Side-chain substitutions in a minibinder against a putative Halomonas endonuclease

A tryptophan on a β-strand marks the binding site on this target, a putative endonuclease from Halomonas. Neighbouring strand and loop residues, together with helices rich in charged side chains, make up the rest of the site. The binder is a 94-residue miniprotein that meets this surface with its first two helices. All structures and changes in binding described here are computed predictions, with no measurement behind them.

Target sequence: MNAEQATPHEAPVWHLYLLETAGGALYTGITTDVERRLAEHAAGRGAKALRGKGPLTLRHREPVGSHGDALRREAEIKRLSAAGKRAWLDARATAPGHHEESRCTPS

Starting binder: QEEEEYIKLFEEVLQEGEKVLRKYTEEKKLTPKQTRELLTYFFDAFVEAYKEVVAEARKKGLSKEEVRKKLEEGFKKSYEKIMKMFDERLKAAQ

Folding the sequences together gives this model.
Amino acid sequence: MNAEQATPHEAPVWHLYLLETAGGALYTGITTDVERRLAEHAAGRGAKALRGKGPLTLRHREPVGSHGDALRREAEIKRLSAAGKRAWLDARATAPGHHEESRCTPS
Amino acid sequence: QEEEEYIKLFEEVLQEGEKVLRKYTEEKKLTPKQTRELLTYFFDAFVEAYKEVVAEARKKGLSKEEVRKKLEEGFKKSYEKIMKMFDERLKAAQ
Repeated sequence: MNAEQATPHEAPVWHLYLLETAGGALYTGITTDVERRLAEHAAGRGAKALRGKGPLTLRHREPVGSHGDALRREAEIKRLSAAGKRAWLDARATAPGHHEESRCTPS
Repeated sequence: QEEEEYIKLFEEVLQEGEKVLRKYTEEKKLTPKQTRELLTYFFDAFVEAYKEVVAEARKKGLSKEEVRKKLEEGFKKSYEKIMKMFDERLKAAQ
């Protein structure tokens, strides 16, 4: 690998995201721009699996890092069954440190 | 196991094709902002191609060589699609 890469310091941060279809199925993806990617999916220009499945709901997003790290993270989540993905999402939504601390702190 | 092999192939194809993407940005004299936008669109397209190739590889038992060739094809298709779209945007901006 040459050290003379054109984009040394501002490499994009990849995100993992999960979408829920109108039918309740979960789709796992990665991108560097979640809002733009969701718009593409909603317009039918994104993943073939999501066409006709709207409205789509963003259930989760997280920064990951490099594209290699994001691909590995995506594969980890995709190995989960549908029930496993829901449990994973539920654990994040009910974690005591995420939302409850935010509400308690401002008081 | 096989996941890491596919990811390595993805990264190899991307690295080999990086010169093509760089050449386009230089020929069109893209700003850093335009370059980031181009790369965002291209990567979204190529990641979708990757996911399709991996699904096919698992279903059909494709060899490493077959997967690499299909990823190279996916790279070329993604490149052509995104460059055509971006050429049109550049004409409209000038």

Each variant is made from, and compared with, the best design so far, called the reference. At the outset this is the starting binder.

E4Y replaces a glutamate in binder helix 1 that lies against target R72 and forms a salt bridge with it. Predicted binding is weaker. The variant cannot be placed reliably on the target, so its contacts are unknown, but losing the charge that pairs with the arginine is a plausible cause.

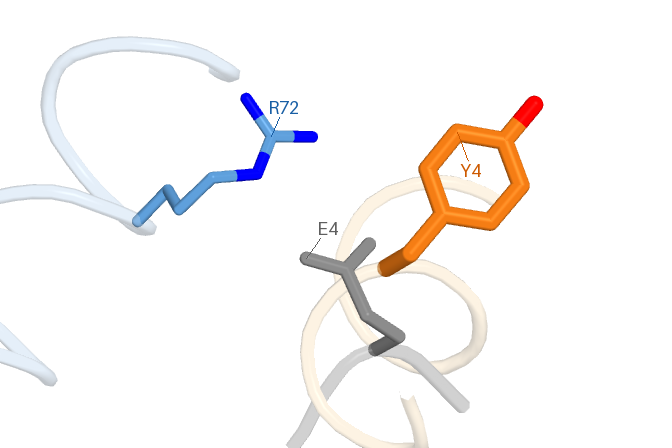
E4Y beside target R72, with the old side chain in gray, the new one in orange and the target in blue. Only one of the repeated predictions is pictured each time, with dashes for its possible hydrogen bonds; the discussion ignores those that don't recur across predictions.

E18Y puts a tyrosine further along helix 1, where the glutamate has no lasting contact with the target. The modelled interface deteriorates. This variant also lacks a trustworthy bound position, and the contacts offer no explanation.

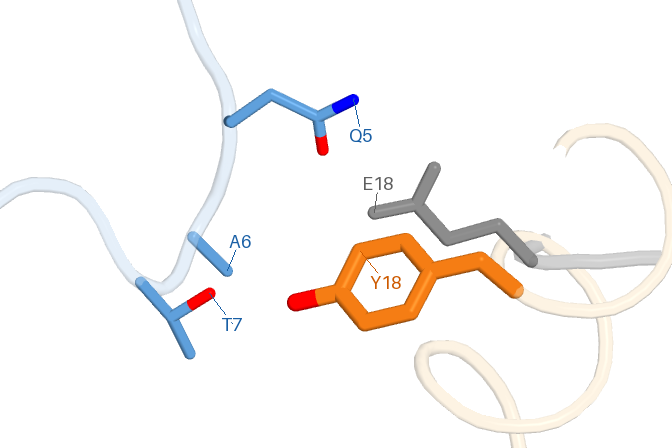
E18Y laid onto the reference's pose, with target Q5, A6 and T7.

K51H changes a helix 2 lysine that hydrogen-bonds to target Y27 and the backbone of T28, forms a salt bridge with E74 and sits near the like charge of K78. The modelled interface improves, and K51H enters the reference. The histidine hydrogen-bonds to target E74 and gives up the lysine's other contacts, while binder E48 loses touch with target Y27 and A47. A largely neutral histidine probably engages E74 without being repelled by K78, and that relief may outweigh the lost bonds.

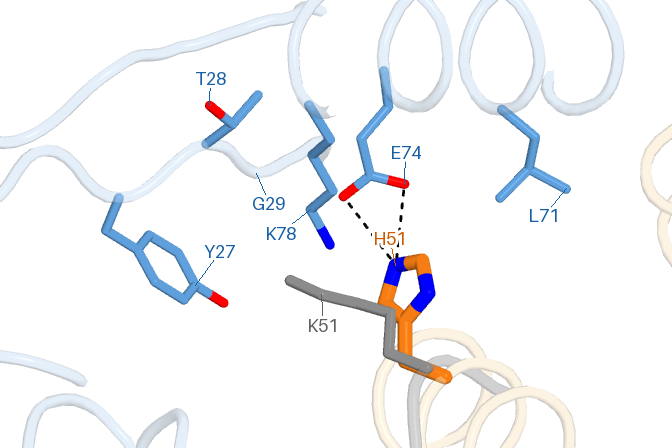
K51H among target Y27, T28, G29, L71, E74 and K78.

L14P substitutes a helix 1 leucine that rests against target H67. The variant has weaker predicted binding. Proline makes no consistent contact with the target, and binder E11 also comes away from H67. Besides removing a nonpolar contact, proline probably distorts the helix, since it has no backbone amide hydrogen to donate.

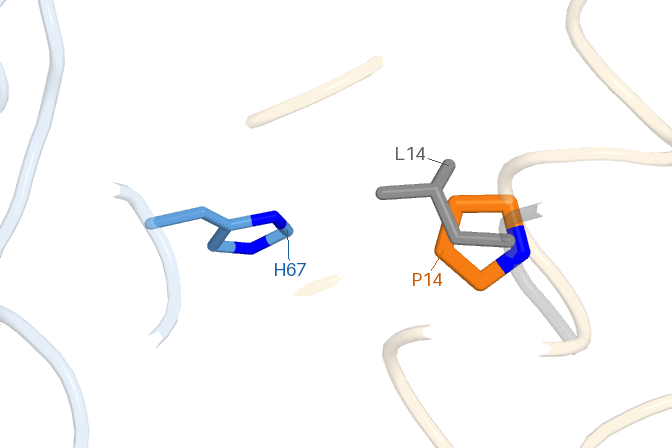
L14P next to target H67.

Y41R alters a helix 2 tyrosine that, in the current reference, hydrogen-bonds to target R36 and lies against both R36 and E40. Here the modelled interface deteriorates. The new arginine keeps none of these contacts and brings its positive charge close to R36. The likely cost is twofold: a flat ring that supports the target's side chains is gone, and repulsion takes its place.

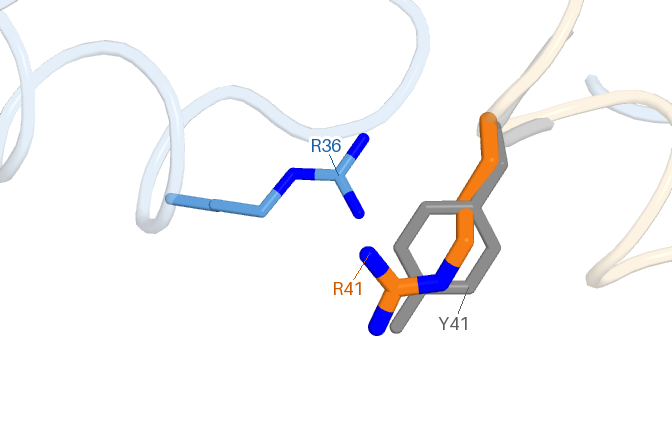
Y41R near target R36, with the reference binder laid onto the variant's pose.

Y50I exchanges the helix 2 tyrosine that covers target L71 for a smaller, branched side chain. Predicted binding comes out weaker. Isoleucine only grazes target H67 and L71, and binder F10 and E11 no longer lie against H67. New contacts appear, from binder E11 to target G68 and from binder F43 to target P12 and T32, but do not make up the difference. The position seems to need the reach of the aromatic ring.

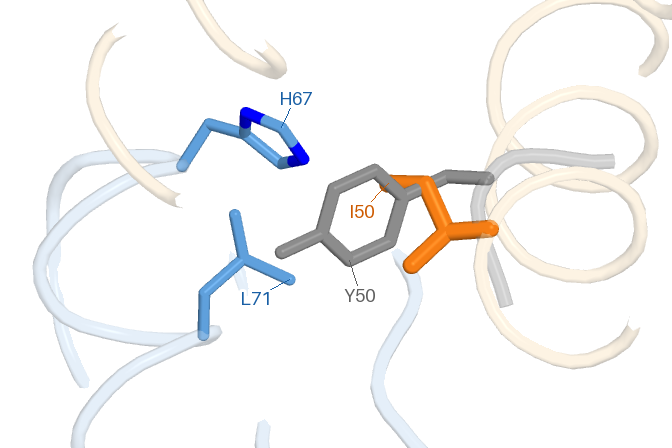
Y50I with target H67 and L71.

F43Y adds a hydroxyl to the helix 2 phenylalanine that sits against the target's tryptophan, W14. Predicted binding is stronger, so the reference now carries F43Y/K51H. The tyrosine stays on W14 and also touches target P12 and T32, although binder E37 loses its contact with target R36. The longer side chain probably fills this patch more fully, with a polar tip that suits its edge.

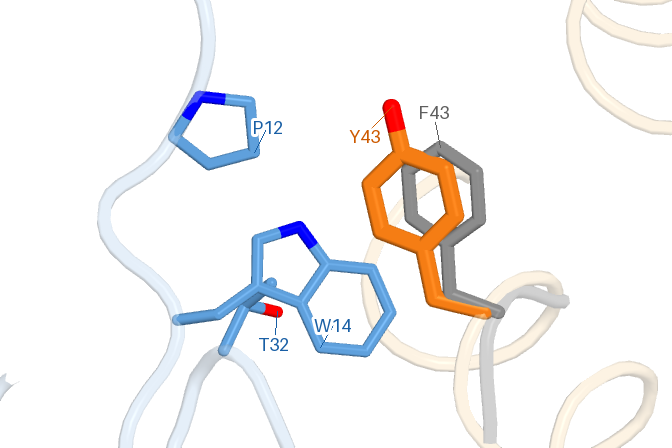
F43Y with target P12, W14 and T32.

T31S removes a methyl group from a threonine in a binder loop that has no regular partner on the target. The modelled interface is essentially unchanged, and the reference keeps its threonine. Serine finds no partner either, as might be expected of a conservative change outside the interface.

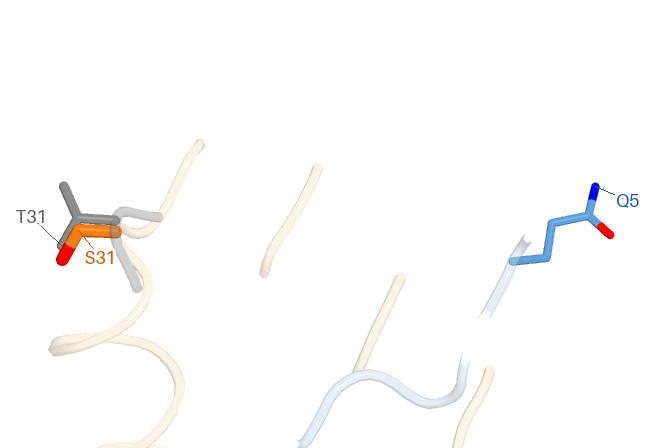
Binder substitution T31S, with target Q5.

H51E places an acid where the binder's histidine hydrogen-bonds to target E74. The result is weaker predicted binding. Glutamate forms a salt bridge with target K78 but lies near the negative charge of E74. Elsewhere, binder E11 gains a hydrogen bond to target H67, binder E37 touches target R36 again, and binder E3 leaves target A75. Taken with the lysine result, this suggests that either charge at position 51 meets a repelling neighbour.

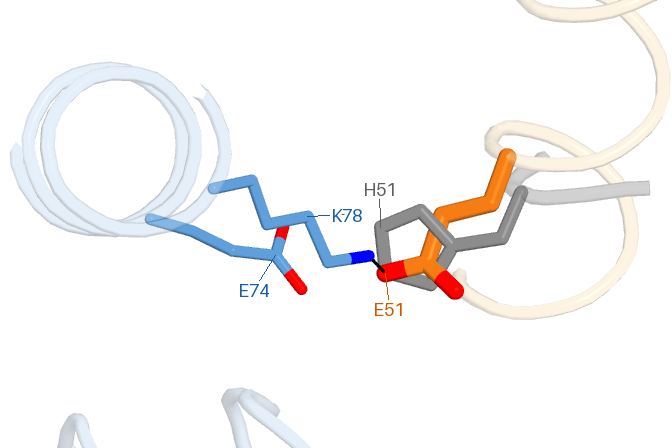
H51E with target E74 and K78.

T25L introduces a larger, nonpolar side chain at a helix 1 threonine with no persistent target contact. With this substitution the modelled interface deteriorates. Leucine does not engage the target either, and binder E3, E11 and E37 shift their contacts just as they do with H51E. These distant changes give no clear reason for the result.

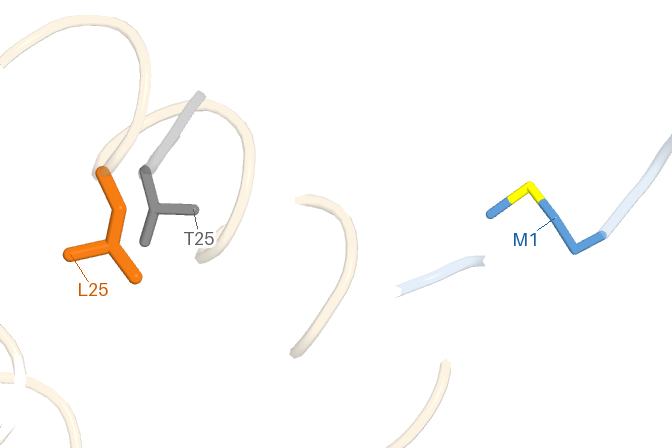
T25L, with target M1.

T40S trims a helix 2 threonine that leans on target R36. The modelled interface improves, and the reference becomes T40S/F43Y/K51H. Serine hydrogen-bonds to target T32 in place of the R36 contact, while binder E11 loses a hydrogen bond to the backbone of target G68. Threonine also bonds to T32 in the starting binder, so the bond is not unique to serine. Without the methyl group, the hydroxyl may simply reach it more easily in the present surroundings.

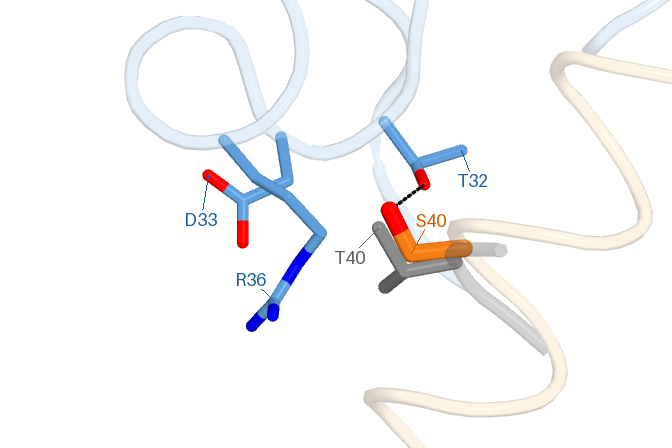
T40S with target T32, D33 and R36.

Q15P replaces a helix 1 glutamine that makes no sustained contact with the target. Predicted binding is weaker than for the reference. Proline has no target partner, and the loss comes despite a new hydrogen bond from binder Y41 to target E40. As at neighbouring position 14, strain in the helix is the likely reason.

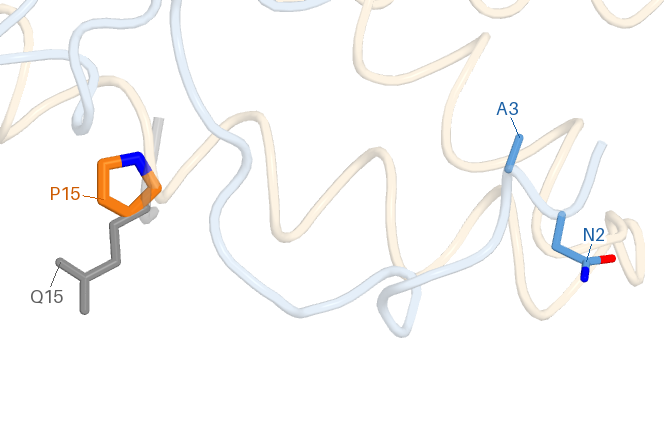
Q15P, with target N2 and A3.

H51Y puts a larger neutral ring in place of the histidine bonded to target E74. The modelled interface deteriorates. Tyrosine still hydrogen-bonds to E74 and also lies against it, so the contacts alone do not account for the outcome. Its extra length may fit the space less comfortably, and neutrality by itself appears not to be enough.

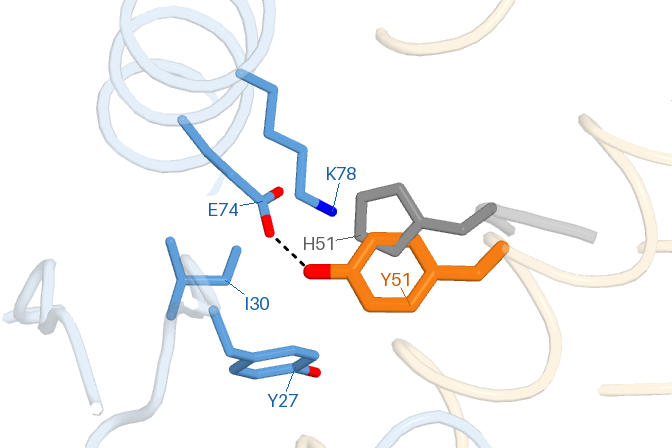
H51Y among target Y27, I30, E74 and K78.

E3L changes a glutamate near the start of helix 1 that touches target A75 and forms a salt bridge with R79. Predicted binding stays about level, and the substitution is not carried forward. Leucine keeps the A75 contact without the salt bridge, and binder E11 regains its bond to the backbone of target G68. The bridge may be worth little at the end of a helix, or the other changes may offset its loss.

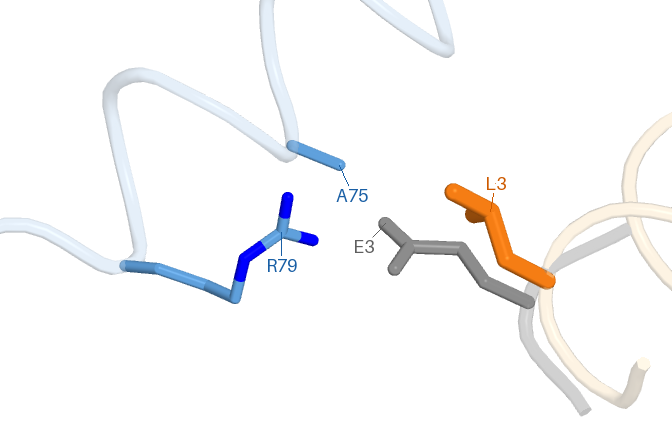
E3L with target A75 and R79.

T25A shortens the helix 1 threonine at position 25, which has no regular contact with the target. There is no appreciable change in the modelled interface, so the reference stands. Alanine likewise stays clear of the target. Binder E11 bonds to the backbone of target G68, while binder E3 leaves target A75 and binder E52 loses its salt bridge with target K48. Since alanine is tolerated and leucine is not, added bulk may matter more here than the loss of the hydroxyl.

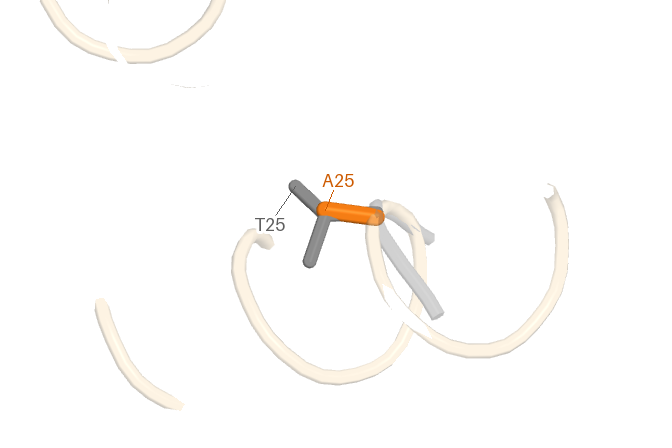
T25A, with no target residue near enough to be drawn.

Q15A puts alanine in place of the helix 1 glutamine at position 15, which also lacks a settled target partner. Predicted binding is much the same, and the glutamine stays. Alanine adds no contact of its own, though binder E11 again bonds to the backbone of target G68. The glutamine side chain thus seems dispensable, which supports reading the Q15P result as an effect of proline on the backbone.

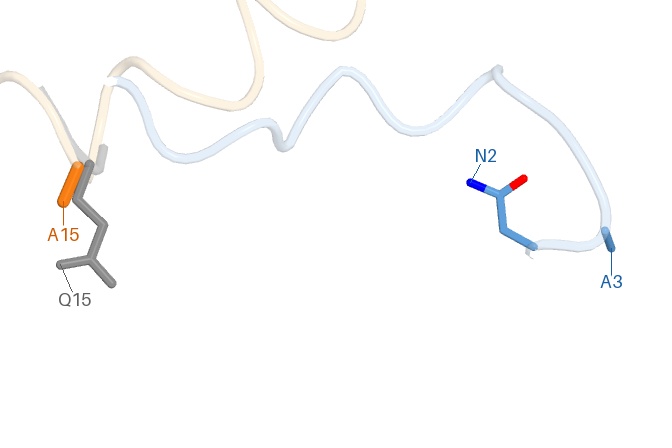
Q15A, with target N2 and A3.

The best design of the series is T40S/F43Y/K51H, with all three substitutions on helix 2. Its predicted binding is far stronger than that of the starting binder, and its interface is modelled with confidence.

Final binder: QEEEEYIKLFEEVLQEGEKVLRKYTEEKKLTPKQTRELLSYFYDAFVEAYHEVVAEARKKGLSKEEVRKKLEEGFKKSYEKIMKMFDERLKAAQ

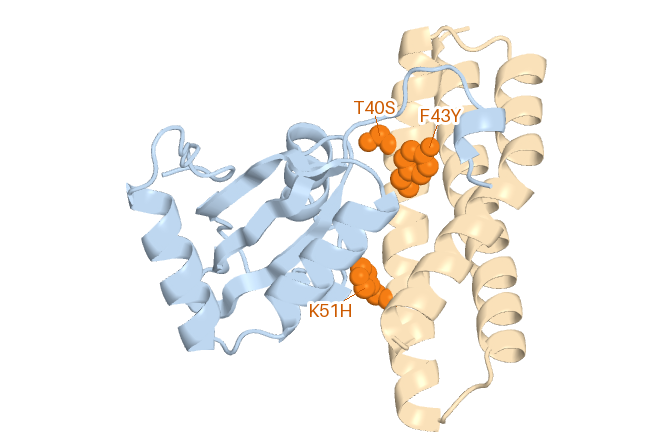
The whole final complex, with the target in pale blue, the binder in pale orange and the side chains of T40S/F43Y/K51H as orange spheres.

Against this target, the predictions favor a helix 2 with side chains closely matched in size to their partners. That means a small hydroxyl at binder position 40 for target T32, tyrosine at 41 for target R36 and E40, tyrosine at 43 for target W14 and T32, and tyrosine at 50 for target L71. At 51 they favor histidine, a compact and largely neutral partner for target E74, over lysine, glutamate or tyrosine. Binder V47 covers target W14 and I30, and binder D44, E48 and E52 meet target T31, R37 and K48, though no variant tests these positions.

On helix 1, the predictions favor keeping glutamate at position 4 opposite target R72, and leucine over proline at 14. Binder I7, F10 and E11, also untested, cover target H67, L71 and R72 between them. Positions 3, 15, 25 and the loop at 31 accept some substitutions without predicted gain. The changes to avoid are proline within helix 1, a charge beside a like charge on the target at 41 or 51, a shorter branched side chain at 50, and bulky replacements at 18 or 25, even though those two positions have no lasting contact with the target.